Client: My target is a DUF3168 domain-containing protein: MKTFLEEIENKLKAKFAYVDENWGQLNLPQPPVKYPCALIDCDNAVYSNLSNDFRQEPTLRQEATINIELTIATLKITNTSANAPQLQRDKAWLIYELIEDAHKLLQGQIVGNGKLVRTGVRRVRRTDGMQEHRIVYTLAAHDV

The starting design is a 66-residue minibinder: SEAELFYRLKRAMRRDDYPAFARIMKKLHEEYGYPEPPTEAELRRFFKAMRKQFLAFLKRNPNRLS

Predicted starting complex, target first:
């Protein structure tokens, strides 16, 4: 469990100034992070016998699916210059570029005994000066 | 290192060790540019808030010893 988290963290450090487990840093008044940041939640393992064979032999092998939620965040730009509409559009792309960067770093990568597959992306609305998105991955692992 | 300072910061929170927390926050600010509350009173309030949240995380995730 922890070893594959370290592998994911190391990959994300190529594009994110702060990478850590998500223990709620972004809910603090002065989050102890740098931007852009990536925070990792690893919550669940779901076990199943995905390879059912008609032989019906007893086996201890199981396939596990682990849900990993990546929180990415950057500071929202509040510049009110005369070029604000164009500047605003350019800076709105920053979070989507970060989502694409995370995808390039993680999609299809082997970590531990499993392959990462992205299953979702959602925006999280905030009332402060941050932009936040959540990206969900699954990691399928054998013999866990 | 930066990772070691965060490890020590989390340990200070587990141990309710404000003096260690304060020293580490200062190092993170000076050496790595992290934000730091400007007064002792603000730093103590921040320690309590941060510790409360970190301990709640550990309670929900008992296998996490970061």
């Amino acid at each position: 469990m922890k070893t594959f988290l370290e592998e994911i963290e190391n990959k994300l450090k190529a594009k994110f100034a702060y990478v850590d487990e998500n223990w709620g840093q972004l809910n603090l008044p002065q989050p102890p992070v740098k931007y852009p940041c990536a925070l990792i939640d690893c919550d669940n393992a779901v076990y199943s016998n995905l390879s059912n064979d008609f032989r019906q032999e007893p086996t201890l092998r199981q396939e596990a699916t682990i849900n990993i939620e990546l929180t990415i965040a950057t500071l929202k730009i509040t510049n009110t210059s005369a070029n604000a509409p164009q500047l605003q559009r350019d800076k709105a792309w920053l979070i989507y570029e970060l989502i694409e960067d995370a995808h390039k770093l993680l999609q299809g990568q082997i970590v531990g005994n499993g392959k990462l597959v992205r299953t979702g992306v959602r925006r999280v609305r905030r009332t402060d000066g941050m932009q936040e998105h959540r990206i969900v991955y699954t990691l399928a692992a054998h013999d866990v | 290192s930066e990772a070691e300072l965060f490890y020590r910061l989390k340990r200070a929170m587990r141990r309710d060790d404000y003096p260690a927390f304060a020293r580490i926050m200062k190092k993170l600010h000076e050496e790595y540019g992290y934000p730091e509350p400007p007064t002792e009173a603000e730093l103590r309030r921040f320690f309590k808030a941060m510790r409360k949240q970190f301990l709640a995380f550990l309670k929900r995730n008992p296998n996490r010893l970061s």

Where do they meet?

Consultant: Mostly along the target's strand from Tyr18 to Glu21 and the loops that follow, which carry Trp23, Gln30, Pro32 and Lys34. The site mixes acidic side chains with aromatic and nonpolar surface, and the binder faces it mainly with helices 1 and 3 and its loops. Every structure and outcome here is computed, and none is measured.

Client: With the starting design as the parent, binder loop residue Tyr34 rests against the target's Tyr18, Pro32, Val33 and Lys34. Is Tyr34→Met bad news for binding?

Consultant: Yes, predicted binding suffers, and the mutant has no reliably modelled position on the target. A flexible methionine probably cannot cover that patch as a broad, rigid ring does.

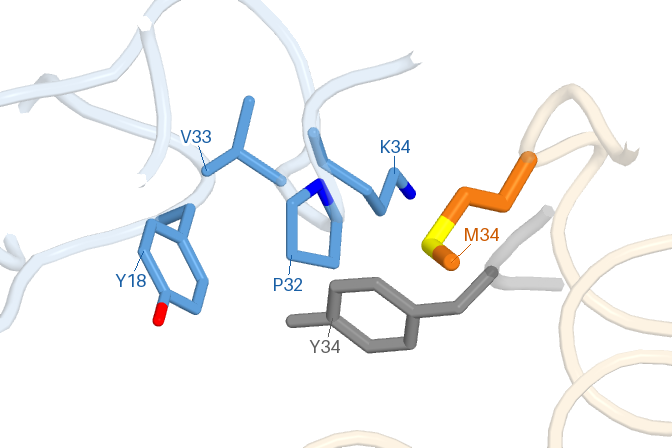
Tyr34→Met beside target Tyr18, Pro32, Val33 and Lys34, with the old side chain gray, the new one orange and target residues blue. Here and below, any dashes link polar atoms that lie close in one sampled model; a bond that most other predictions lack is treated as absent in the text.

Client: Phe57, on binder helix 3, leans on target Trp23. Is binding gained or reduced with Phe57→Val?

Consultant: Neither; it's predicted to be about the same, so the parent stays. Valine still meets Trp23, while the binder's tail adds polar contacts with target Glu21, Asn22 and Asp41. A smaller nonpolar group may suffice, or the tail may compensate.

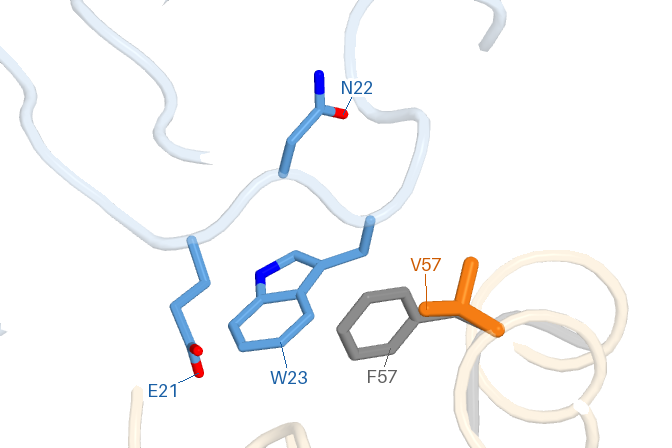
Phe57→Val with target Glu21, Asn22 and Trp23.

Client: In the binder's loops, Pro37 grazes target Gln30, while Arg64 forms a salt bridge with target Glu21 and a hydrogen bond to the backbone of target Cys42. Does Pro37→Lys with Arg64→Glu hurt binding?

Consultant: No, predicted binding is essentially unchanged. Lys37 hydrogen-bonds to target Gln30 and the backbone of Pro29 and Gln30, while Glu64 puts a negative charge near the target's acidic Glu21. This pair alone cannot tell us whether the effects cancel or are both small.

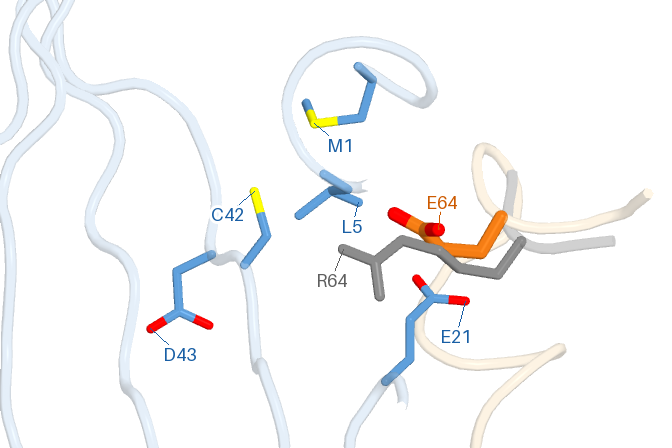
Arg64→Glu in the double mutant, with target Glu21, Cys42 and Asp43.

Client: Is Pro37→Ile, at that same light contact with target Gln30, bad news?

Consultant: No, the prediction is neutral. Isoleucine settles against Gln30, and binder Phe46 picks up target Pro29, but this extra packing apparently adds little. The replacement is not kept.

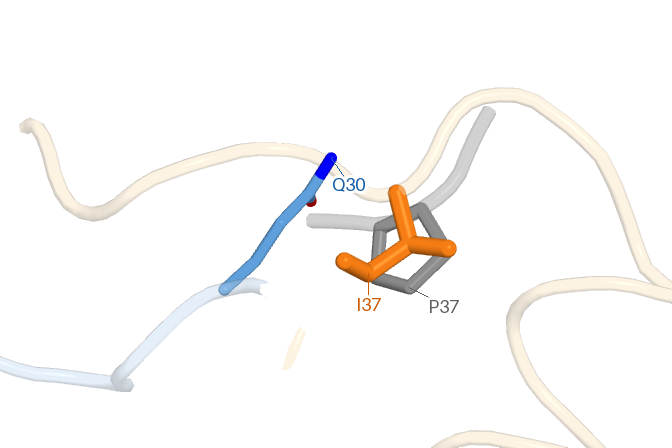
Pro37→Ile beside target Gln30.

Client: Is binding gained or reduced with Arg64→Glu alone, replacing the arginine that reaches target Glu21 and Cys42?

Consultant: Neither; computed binding holds about level. Both links disappear and like charges sit close together, so those links seem dispensable in this parent, at least with another long, charged side chain in place. The parent keeps its arginine.

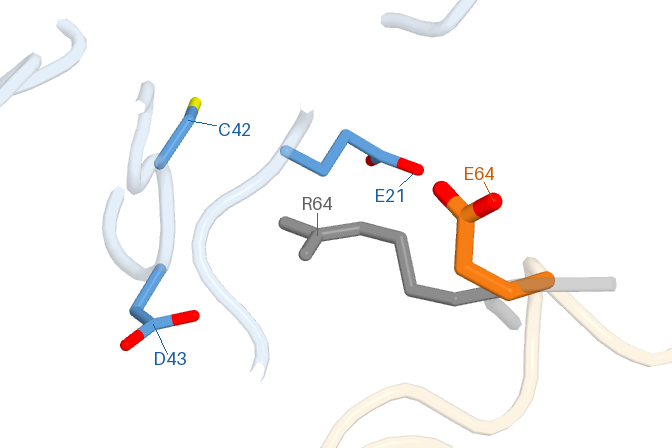
Arg64→Glu with target Glu21, Cys42 and Asp43.

Client: Binder Tyr34 covers the patch around target Pro32, and Met50 on helix 3 nestles against target Trp23, Leu28 and Pro32. Does Tyr34→His with Met50→Glu hurt binding?

Consultant: Yes, it hurts predicted binding badly, and no dependable complex emerges. A smaller, more polar ring and a charge facing nonpolar surface could both be costly, but I can't divide the blame.

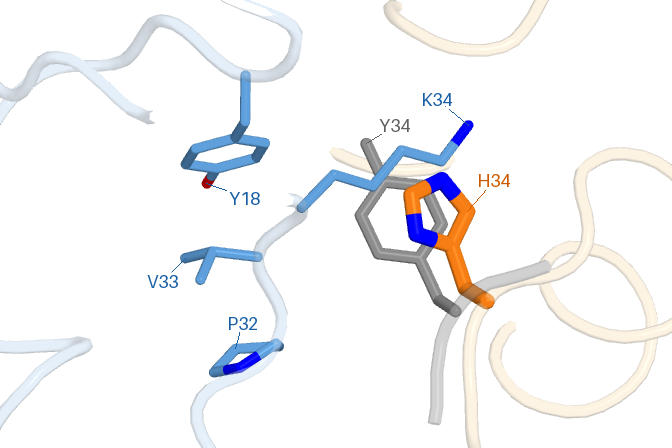
Tyr34→His, overlaid on the parent's pose, with target Tyr18, Pro32, Val33 and Lys34.

Client: Glu2 on binder helix 1 only brushes target Lys34, as binder loop residue Asn61 does target Asp43. Is Glu2→Arg with Asn61→Phe bad news?

Consultant: Yes, expected binding suffers greatly, and the binder's placement becomes uncertain. Such faint contacts don't explain so large a loss. Repulsion between the new arginine and Lys34 is possible, but neither replacement is isolated.

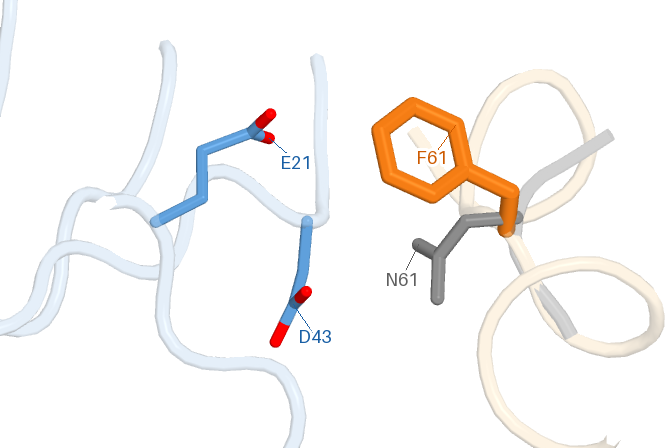
Asn61→Phe, overlaid on the parent's pose, with target Glu21 and Asp43.

Client: Lys10, on binder helix 1, makes a salt bridge with target Asp20. Is binding gained or reduced with Lys10→Trp?

Consultant: Sharply reduced, in the prediction, with no trustworthy structure to inspect. Tryptophan removes the charge, and its bulky double ring may be unable to fit while offering Asp20 a substitute bond.

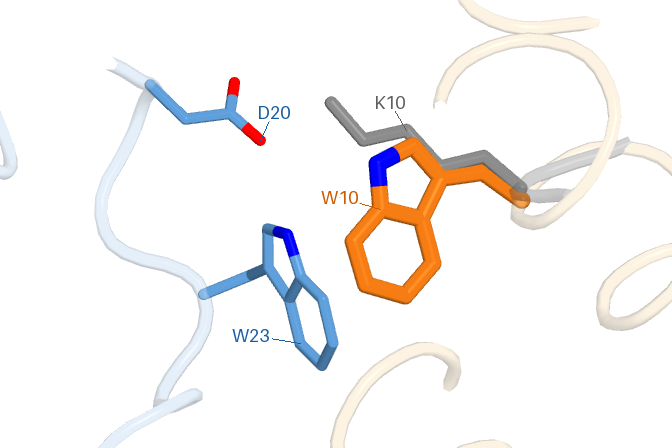
Lys10→Trp, overlaid on the parent's pose, with target Asp20 and Trp23.

Client: Take that same lysine together with Phe54, which lies against target Trp23 from binder helix 3. Does Lys10→Gly with Phe54→Trp hurt binding?

Consultant: Yes, modelled binding weakens, and the new contacts can't be assigned. Glycine offers Asp20 no partner and tends to loosen helices, while tryptophan might crowd Trp23. Either or both could be responsible.

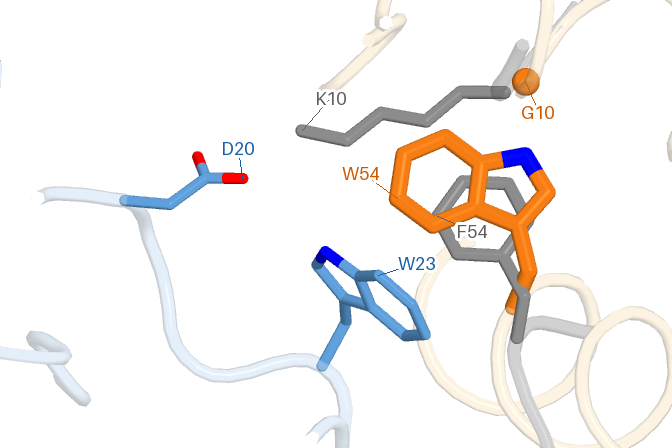
Lys10→Gly and Phe54→Trp with target Asp20 and Trp23.

Client: Back to binder Tyr34 on the target's Pro32 patch, and binder Arg64 paired with target Glu21. Is Tyr34→Met with Arg64→Ile bad news?

Consultant: Yes, predicted binding suffers heavily, with no convincing bound arrangement. Tyr34→Met alone carries a smaller penalty, which suggests that isoleucine adds to the damage, perhaps because a nonpolar group suits those acidic surroundings poorly.

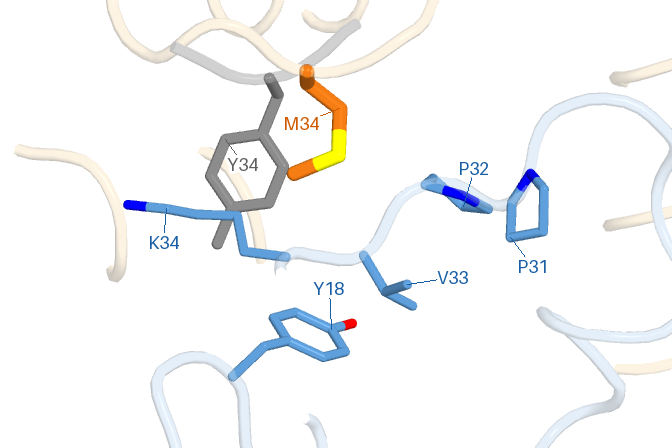
Tyr34→Met in the double mutant, with target Tyr18 and Pro31 through Lys34.

Client: Is binding gained or reduced with Lys10→Ala, a single replacement at the salt bridge to target Asp20?

Consultant: Reduced, according to the prediction, which leaves the docking unresolved. Alanine is comfortable in helices, so the likelier cost is that it cannot reach or bond with Asp20.

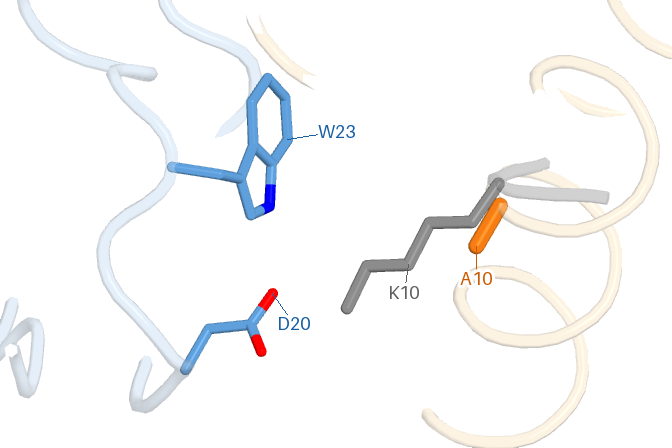
Lys10→Ala with target Asp20 and Trp23.

Client: Does Lys10→Tyr, again opposite target Asp20, hurt binding?

Consultant: No, computed binding is essentially unchanged. Tyrosine hydrogen-bonds to target Asp20 and Trp23 and lies against the latter, while binder Leu65 gains contact with target Glu21 and Trp23. A well-placed hydroxyl plus packing can apparently stand in for the charge. The starting design remains the parent.

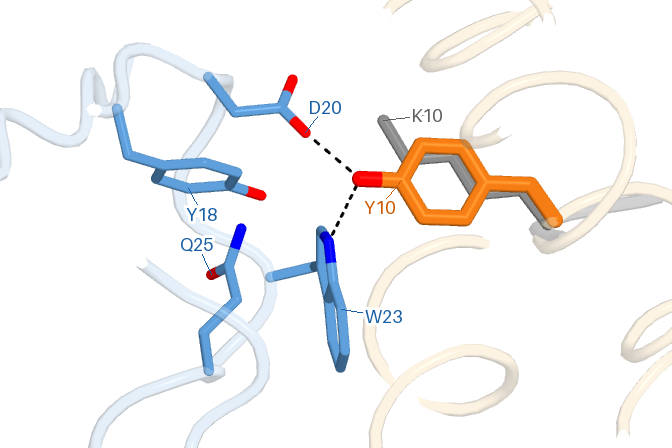
Lys10→Tyr with target Tyr18, Asp20, Trp23 and Gln25.

Client: Phe46, on binder helix 3, presses against target Gln30. Is Phe46→Arg bad news?

Consultant: No, good news: predicted binding rises greatly, and this mutant becomes the parent. Arginine keeps the packing and adds a hydrogen bond to Gln30. Elsewhere, binder Gln53 meets target Trp23, and binder Ser66 hydrogen-bonds to target Glu21. A long stem with a donor at its tip probably suits glutamine's amide better than a plain ring does.

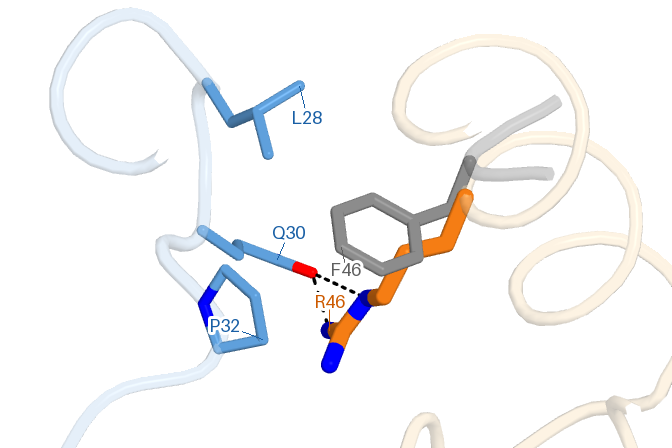
Phe46→Arg with target Leu28, Gln30 and Pro32.

Client: In this parent, binder Arg64 lies along target Glu21 and forms a salt bridge with it. Is binding gained or reduced with Arg64→Leu?

Consultant: Reduced, by a large predicted margin, so arginine stays. Leucine hardly reaches Glu21. Since glutamate is tolerated here in the earlier parent, the lost salt bridge is unlikely to be the whole explanation. The position may need a polar side chain, or may matter more in this parent.

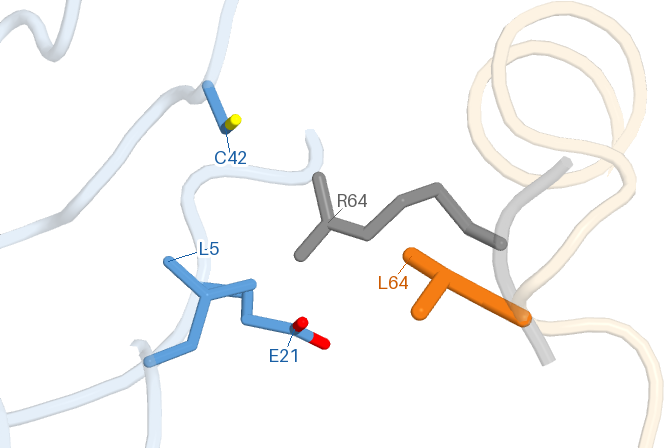
Arg64→Leu with target Leu5, Glu21 and Cys42.

Client: Binder Arg46 both rests on target Gln30 and hydrogen-bonds to it. Does Arg46→Tyr hurt binding?

Consultant: Yes, it is expected to, and Arg46 is retained. Tyrosine still lies against Gln30, but its hydrogen bond goes to the backbone. That suggests the value lies in reaching the side-chain amide, or in arginine's charge and flexibility.

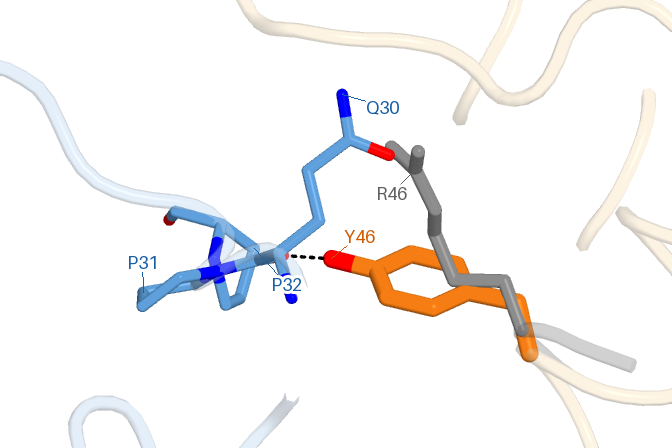
Arg46→Tyr with target Gln30, Pro31 and Pro32.

Client: Phe6 on binder helix 1 sits against target Tyr18, while binder loop residue Glu36 has no lasting contact with the target. Is Phe6→Arg with Glu36→Gly bad news?

Consultant: No, predicted binding rises, and both replacements are carried forward. Arg6 keeps the contact with target Tyr18, hydrogen-bonds to the backbone of target Val19, and adds packing and a salt bridge with target Asp20. Gly36 has no steady partner either. The contacts point toward Arg6, but glycine could help by changing the loop's flexibility or charge, so the credit belongs to the pair.

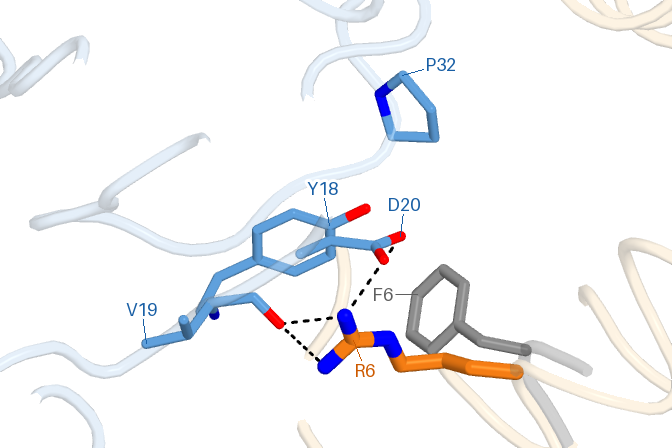
Phe6→Arg with target Tyr18, Val19, Asp20 and Pro32.

Client: Which design ranks highest overall?

Consultant: The one carrying Phe6→Arg, Glu36→Gly and Phe46→Arg. Its predicted binding is far better than the starting design's, and its interface is modelled with confidence. Its sequence is: SEAELRYRLKRAMRRDDYPAFARIMKKLHEEYGYPGPPTEAELRRRFKAMRKQFLAFLKRNPNRLS

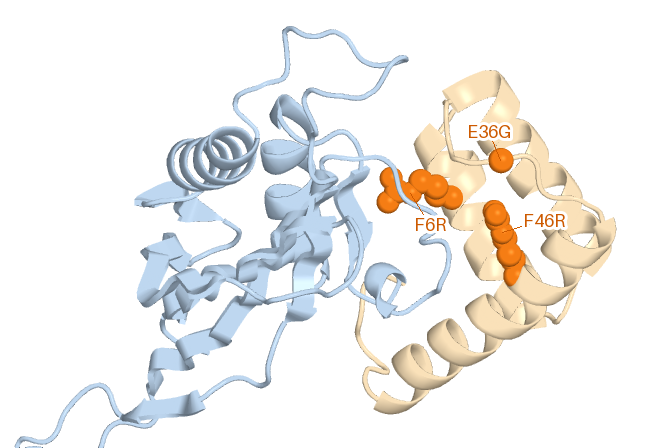
The whole final complex, with the target pale blue, the binder pale orange and side chains that differ from the start as orange spheres.

Client: So what does this target want from a binder?

Consultant: The predictions favor a nonpolar center flanked by long side chains that both pack and make polar bonds. In the center, binder Tyr34 covers target Tyr18 and Pro32 through Lys34, and methionine is a poor substitute for its ring. Binder Met13, Met50, Gln53, Phe54 and Phe57 gather around target Trp23, with valine tolerated at 57.

On one flank, the predictions favor arginine at binder position 46, facing target Gln30, over phenylalanine or tyrosine. On the other, target Asp20 appears to want a bonding partner at binder position 10, where lysine or tyrosine serves. Binder Arg6 offers it another, though that replacement is supported only alongside Gly36. Binder position 64, near target Glu21, fares best with a long polar side chain, while position 37 seems permissive.

The things to avoid are alanine or tryptophan at binder position 10 and leucine, probably also isoleucine, at 64. The binder's Arg2, Gly10, His34, Glu50, Trp54 and Phe61 replacements deserve caution, although each appears only in a double mutant. Extra contacts alone are no guarantee either, since several mutants gain them with no rise in predicted binding.